The target is ribonuclease HII from Pseudomonas paraeruginosa.

Target sequence: MQLGLDFNLVEDLVAGVDEVGRGPLCGPVVTAAVILDPSRPILGLNDSKKLSEARREALFEEIREKALAWCVARAEVEEIDRLNILHATMLAMQRAVEGLSVTPRLALIDGNRCPRLAVPSAPVVKGDSQVPAIAAASILAKVSRDREMVELDRLYPGYGMAGHKGYPTAVHLEALSRLGPTPIHRRSFAPVRELLDASVE

Starting minibinder sequence: MKEKIDKMVKTLRKILRKTKNPISRRGIKVMIQFLLQIKRTGSVTEEVTIQIFENFLDYLASQ

This is the structural model for those sequences.
Amino acid sequence: MQLGLDFNLVEDLVAGVDEVGRGPLCGPVVTAAVILDPSRPILGLNDSKKLSEARREALFEEIREKALAWCVARAEVEEIDRLNILHATMLAMQRAVEGLSVTPRLALIDGNRCPRLAVPSAPVVKGDSQVPAIAAASILAKVSRDREMVELDRLYPGYGMAGHKGYPTAVHLEALSRLGPTPIHRRSFAPVRELLDASVE
Amino acid sequence: MKEKIDKMVKTLRKILRKTKNPISRRGIKVMIQFLLQIKRTGSVTEEVTIQIFENFLDYLASQ
Repeated sequence: MQLGLDFNLVEDLVAGVDEVGRGPLCGPVVTAAVILDPSRPILGLNDSKKLSEARREALFEEIREKALAWCVARAEVEEIDRLNILHATMLAMQRAVEGLSVTPRLALIDGNRCPRLAVPSAPVVKGDSQVPAIAAASILAKVSRDREMVELDRLYPGYGMAGHKGYPTAVHLEALSRLGPTPIHRRSFAPVRELLDASVE
Repeated sequence: MKEKIDKMVKTLRKILRKTKNPISRRGIKVMIQFLLQIKRTGSVTEEVTIQIFENFLDYLASQ
């Protein structure tokens, strides 16, 4: 009789990992790691990119209730500026995996690059639409970051952050030019750096 | 896809027999079970399954 592994589907040993927020001009990059519980299935994860906001919010709650383990982690603006966005994202992904209450035996990482981990890992390009655990991670990271950007909009009004979530839209770039960068703007990103450089004149 | 998964599993079992590192051994066992789960359920497409397998082999080679 096999122990544990016969009864437990492989999903309780595999973490899916994703990030949100590499492209914005402000705010943190947010990551999540999820280990799914095969005894508590969650439907609709493979279609996460097509989800309405309401459905994504419902799945966010369902994932937190039914997953075997999950963790949302982040890298702060200061870390992004110090490390660059690639390495800050890798650090945040590492934090998400290390924060899991259950140690995975394998981590599947959205994208083409893996953070340094103490467990085996493999990248999965477009994994958030292809692998259920990565889809779940994408939802946790997306909802968490979007909620924070709404709160940051209240702290730094006038930039439209609740709408564009920090991405370099025309609204954001206009506001940035008129009002200047805030403490949560990524000073290492070109639109912000160029504005700061010009202001020294 | 099922025939390709069988070949992948066979390759991983050969690697497992020669692998001493306990972390790598656990990872190989989980990857085998993950591939067999894909074979049963079709939860992941053939293209993505191949990608996962090849990237995992790259991980093992780097260890």

Every structure and change in binding described here is a computed prediction, and none has been measured.

The first step is I23W/R26E, in the binder's second helix. I23 rests on target P120, and R26 lies against the like-charged target R105. As long as these edits are included, the binder is predicted to fall far short of the start, which remains the working design. No reliable bound arrangement emerges, so contacts cannot tell us which edit is responsible.

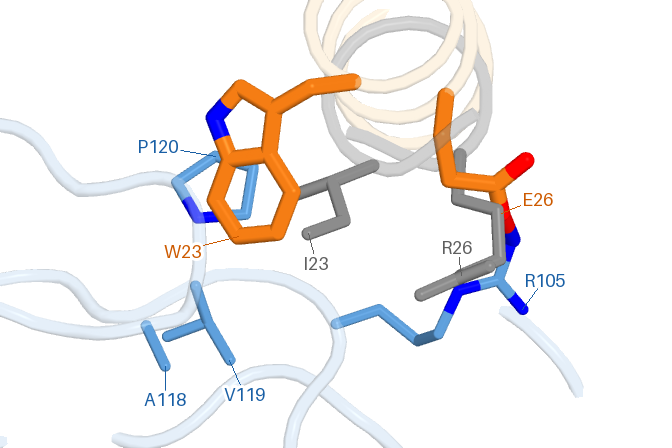
I23W/R26E near target R105 and P120, with old side chains in gray, new ones in orange and target residues in blue. Each close-up shows one of several predicted models, with close polar atoms joined by dashes; the text follows the consensus of the predictions, so the two can differ.

Next comes V44Q/F56R. Loop residue V44 grazes target Q130, while F56, in the third helix, sits against target L106. If these edits go ahead, the working design is expected to be much the better binder. The variant's placement is uncertain, but putting a charge where a ring meets leucine is a plausible cost.

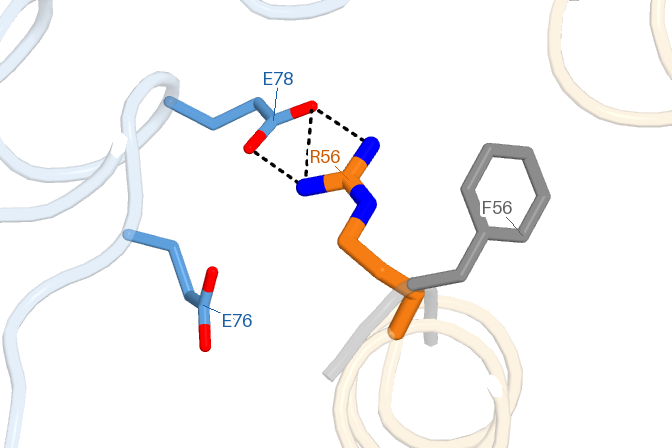
F56R with the binders overlaid, beside target E76 and E78.

R26D/Q33L changes the arginine beside target R105 and a second-helix glutamine lying on target V10. With both in place, the binder outperforms the working design in the prediction and replaces it. D26 forms a salt bridge with target R105, and L33 keeps the valine contact. Turning repulsion into attraction could help, as could pairing two hydrophobic side chains; this step cannot separate them.

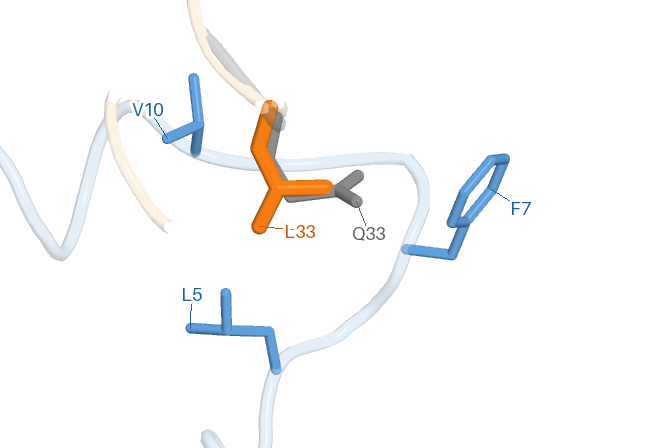
Q33L beside target L5, F7 and V10.

D26E lengthens the acid paired with target R105 by one carbon. Set against the working design, this variant is predicted to bind far more weakly. The salt bridge survives, but binder V30 loses target L13 and binder T45 loses its hydrogen bonds to target Q130, while contacts appear near the target's N-terminus. The longer side chain may keep its partner only by disturbing the fit elsewhere.

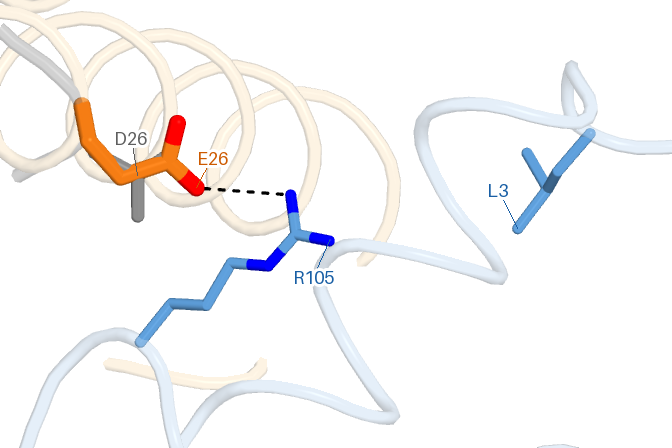
D26E with target L3 and R105.

In V30W/T45N, the second-helix valine starts out against target L13, R105 and L106, and the loop threonine hydrogen-bonds to target Q130. The computed verdict is a greatly impaired binder. W30 meets target E11, D12 and R105, and binder D26 loses its salt bridge. N45 still bonds to target Q130, but the backbone hydrogen bond is gone. Crowding by tryptophan, a less suitable loop, or both could be responsible.

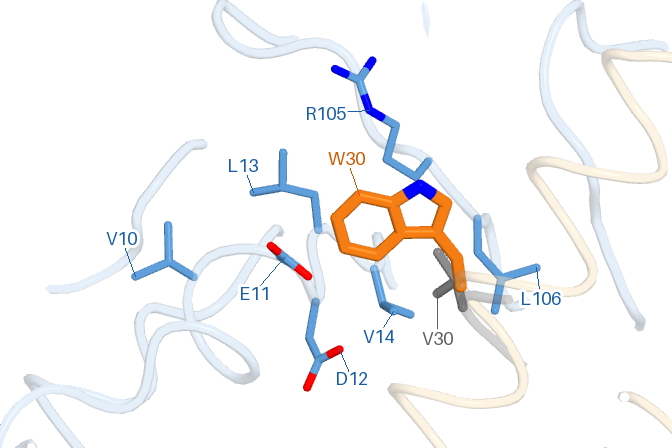
V30W among target E11, D12, L13, R105 and L106.

T45S removes a methyl group from that same partner of target Q130. Benchmarked against the working design, the variant ranks higher for predicted binding, and the edit is carried forward. Serine preserves the hydrogen bonding, so the contacts do not explain the gain.

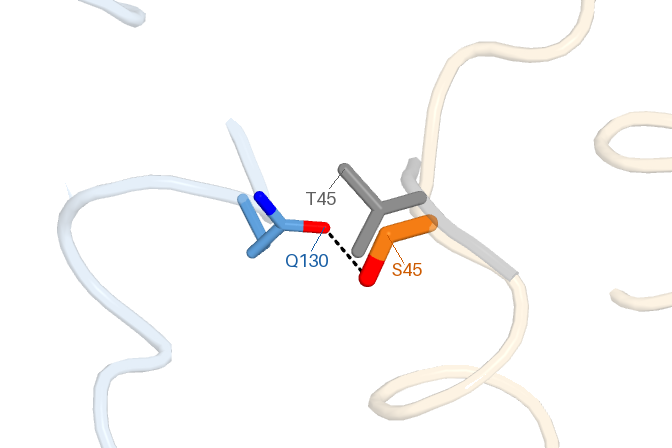
T45S beside target Q130.

V30A/S43E alters the valine touching target L13, R105 and L106, and a loop serine that skims target Q130. Provided both edits are included, the binder is expected to outbind the working design by a wide margin, and it takes over that role. The binder shifts: A30 lies against target D12 and R105, and E43 reaches target P132. Binder L33, F34 and I52 gain target D12, V14 and L108 respectively, while L33 leaves target V10 and S45 gives up its bonds to target Q130. The smaller alanine may let the helices settle differently, though neither edit is tested alone.

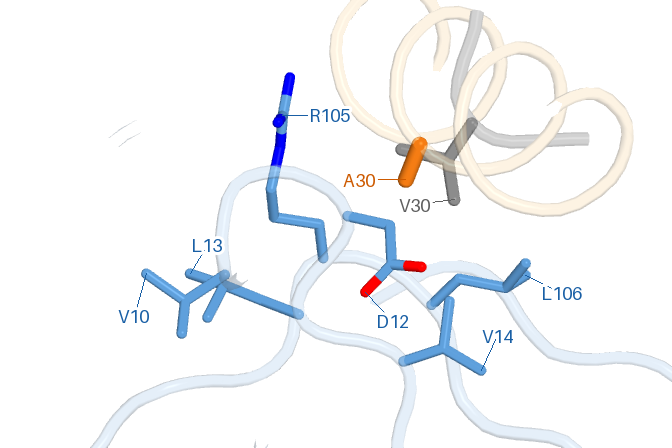
V30A among target D12, L13, R105 and L106.

K29E/Q37R changes two marginal second-helix residues, K29 near target R105 and Q37 near target D12 and P38. If the pair goes ahead, the working design is roughly matched in predicted binding, so it stays. E29 forms a salt bridge with target R105, and R37 with target D12. Contacts also appear at the target's N-terminus, while binder E43 leaves target P132. Ion pairs at an interface's edge may barely repay the cost of shedding water.

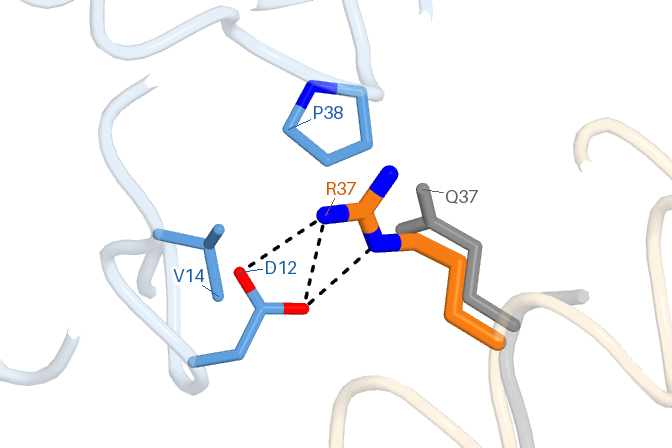
Q37R near target D12, V14 and P38.

F34V replaces the second-helix ring that spans target V14 and L108. With it in place, the modelled binder underperforms the working design. Valine retains only target V14, and despite new contacts elsewhere, binder D26 loses its salt bridge and E43 its contact with target P132. Valine is probably too short to fill this hydrophobic patch.

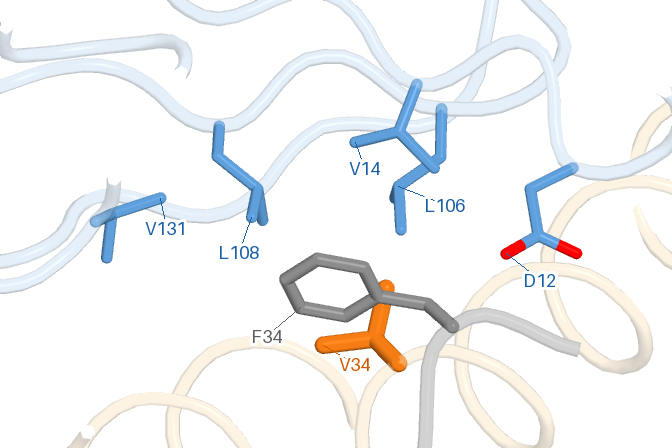
F34V with target V14, L106 and L108.

K29W/E43R changes the lysine at the fringe of target R105 and the glutamate on target P132. Compared directly, variant and working design are predicted to bind about equally, and the edits are not kept. Both new side chains only brush the target. Binder D26 loses its salt bridge and I52 loses target L108, but fresh packing by binder A30, F34 and V44 may compensate.

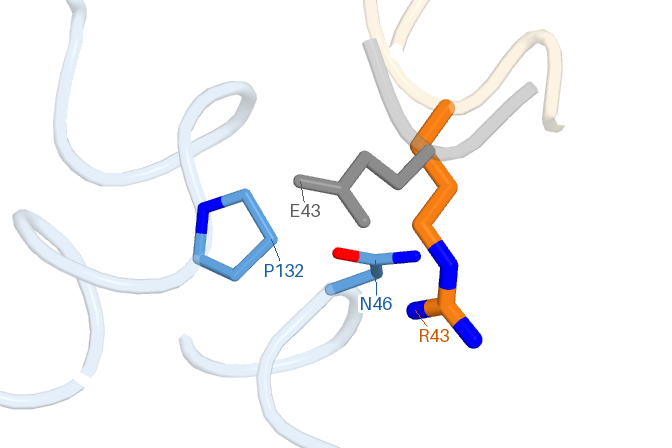
E43R near target N46 and P132.

For V44I/Y59F, the loop valine begins in faint contact with target Q130 and P132, and the third-helix tyrosine lies on target P120. The predicted verdict is an impaired binder. I44 now presses against target V131 and P132, and F59 stays on the proline. These contacts do not explain the decline, which could reflect either the extra loop bulk or the missing hydroxyl.

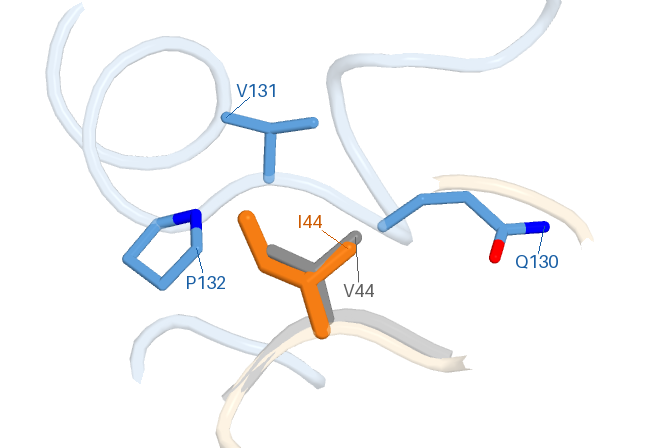
V44I beside target Q130, V131 and P132.

Y59L changes only the tyrosine on target P120. Next to the working design, the variant ranks far lower for computed binding. Leucine leaves the proline for target S121 and A122. Aromatic faces pack well against proline rings, so losing that pairing is the likely cost.

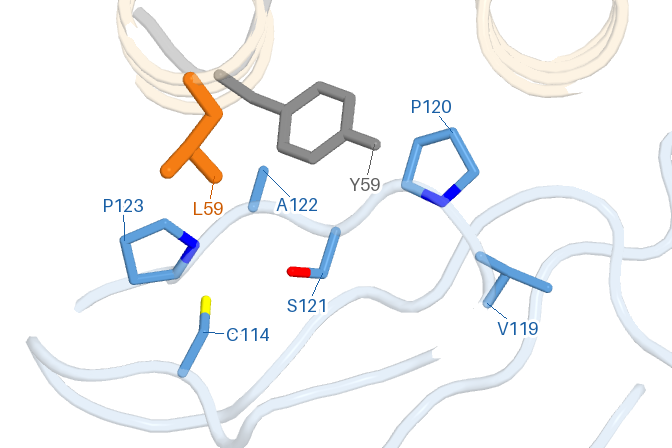
Y59L alongside target P120, S121 and A122.

I23Y/Q51F involves both contacting helices. I23 touches target P120, while Q51 lies along target V124 and V125 and hydrogen-bonds to the latter's backbone. As long as it carries these edits, the binder is predicted to trail the working design badly. No dependable pose is found. Phenylalanine cannot supply glutamine's hydrogen bond, and position 23 may lack room for a ring, but neither explanation is isolated.

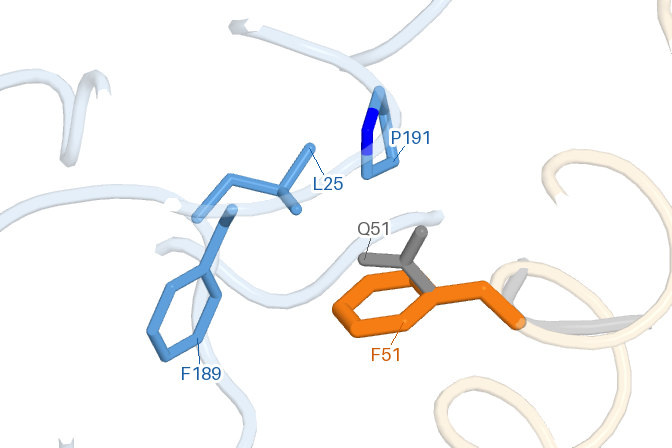
Q51F with the binders overlaid, near target L25, F189 and P191.

K29Y/M31Y puts two tyrosines in the second helix, where K29 scarcely reaches target R105 and M31 rests on target L106. Should these edits go ahead, the working design remains by far the better predicted binder. The variant cannot be placed with confidence. Since variants with glutamate or tryptophan at position 29 hold their ground, suspicion falls on exchanging the flexible methionine for a rigid ring.

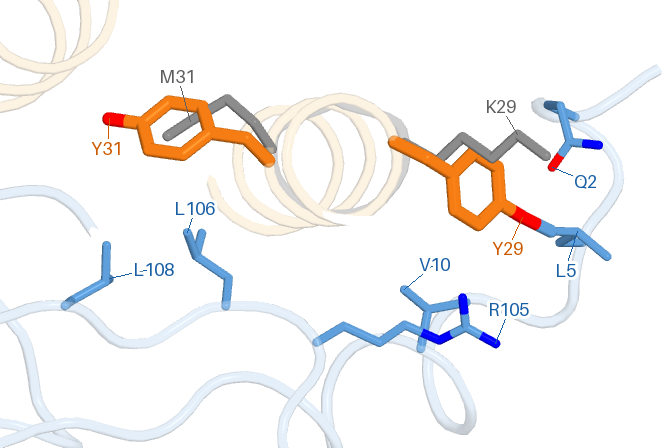
K29Y/M31Y with target R105, L106 and L108.

F34Y/V48L adds a hydroxyl to the ring on target V14 and L108 and enlarges a third-helix valine touching target Q130. Against the working design, the variant is expected to bind much more weakly. It adopts a different pose, with Y34 on target P123 and L48 against target N112, R113, C114 and P123. The hydroxyl may suit the original hydrophobic patch poorly, though leucine's bulk could also contribute.

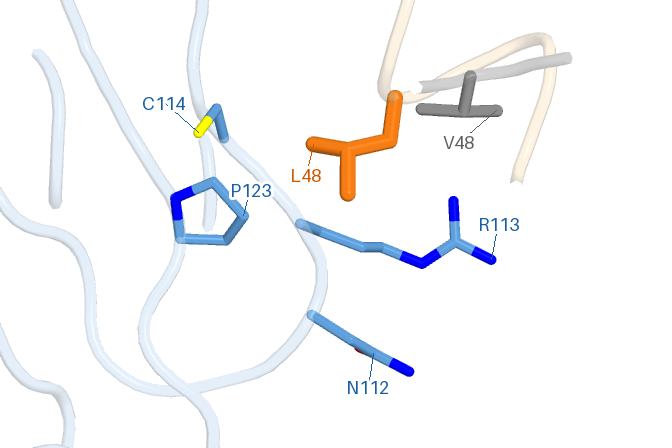
V48L with the binders overlaid, among target N112, R113, C114 and P123.

N55I replaces a third-helix asparagine that touches target P123 and hydrogen-bonds to its backbone. Benchmarked against the working design, the variant ranks far lower in predicted binding. No trustworthy complex results, but isoleucine's side chain cannot make that hydrogen bond, which probably helps align the helix with the target's strand.

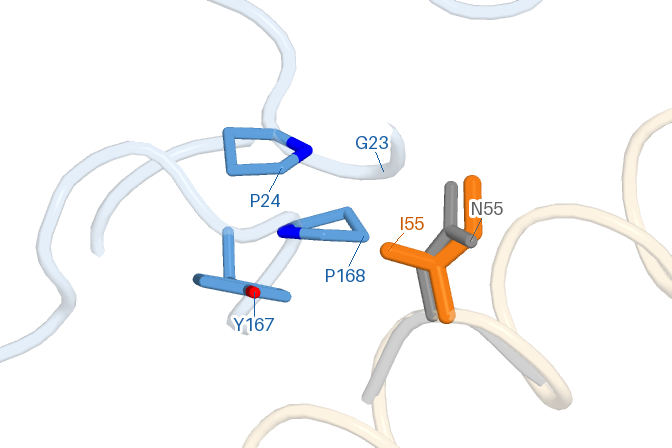
N55I with the binders overlaid, near target G23, P24, Y167 and P168.

The best design overall carries R26D/V30A/Q33L/S43E/T45S. It is predicted to bind far better than the start, with a confidently modelled interface.

Final sequence: MKEKIDKMVKTLRKILRKTKNPISRDGIKAMILFLLQIKRTGEVSEEVTIQIFENFLDYLASQ

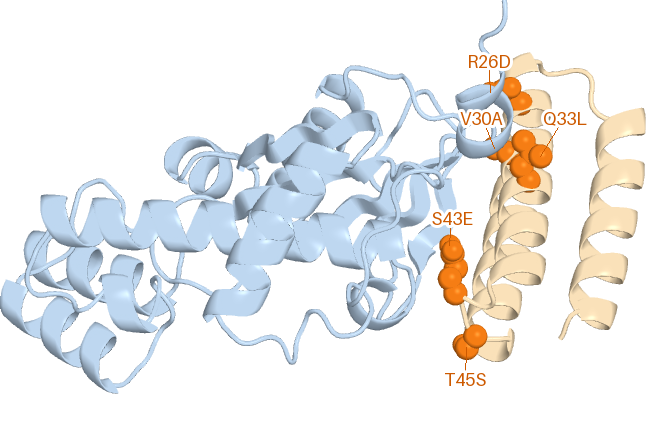
The whole final complex, with the target in pale blue, the binder in pale orange and side chains that differ from the start as orange spheres.

For this target, the predictions favor a hydrophobic center, with binder M31, F34, I52 and F56 covering target V14, L106, L108 and V124. Beside it, they favor amides at binder positions 51 and 55 that bond to the backbone of target V125 and P123, and binder I23 and Y59 against target P120. Single edits give the clearest support for keeping F34, N55 and Y59.

Facing target R105, they prefer a short acid at binder position 26, and in the loop they prefer serine to threonine at 45. The small A30, hydrophobic L33 and acidic E43 belong to the best combination, though each arrives with another edit. Binder positions 29, 37 and 43 appear fairly tolerant, and extra salt bridges at the edge bring no clear gain. The changes to avoid are lengthening the acid at 26, removing the rings at 34 or 59 and making 55 hydrophobic. Paired edits also warn, less firmly, against large rings at 23, 30, 31 or 51 and a charge at 56.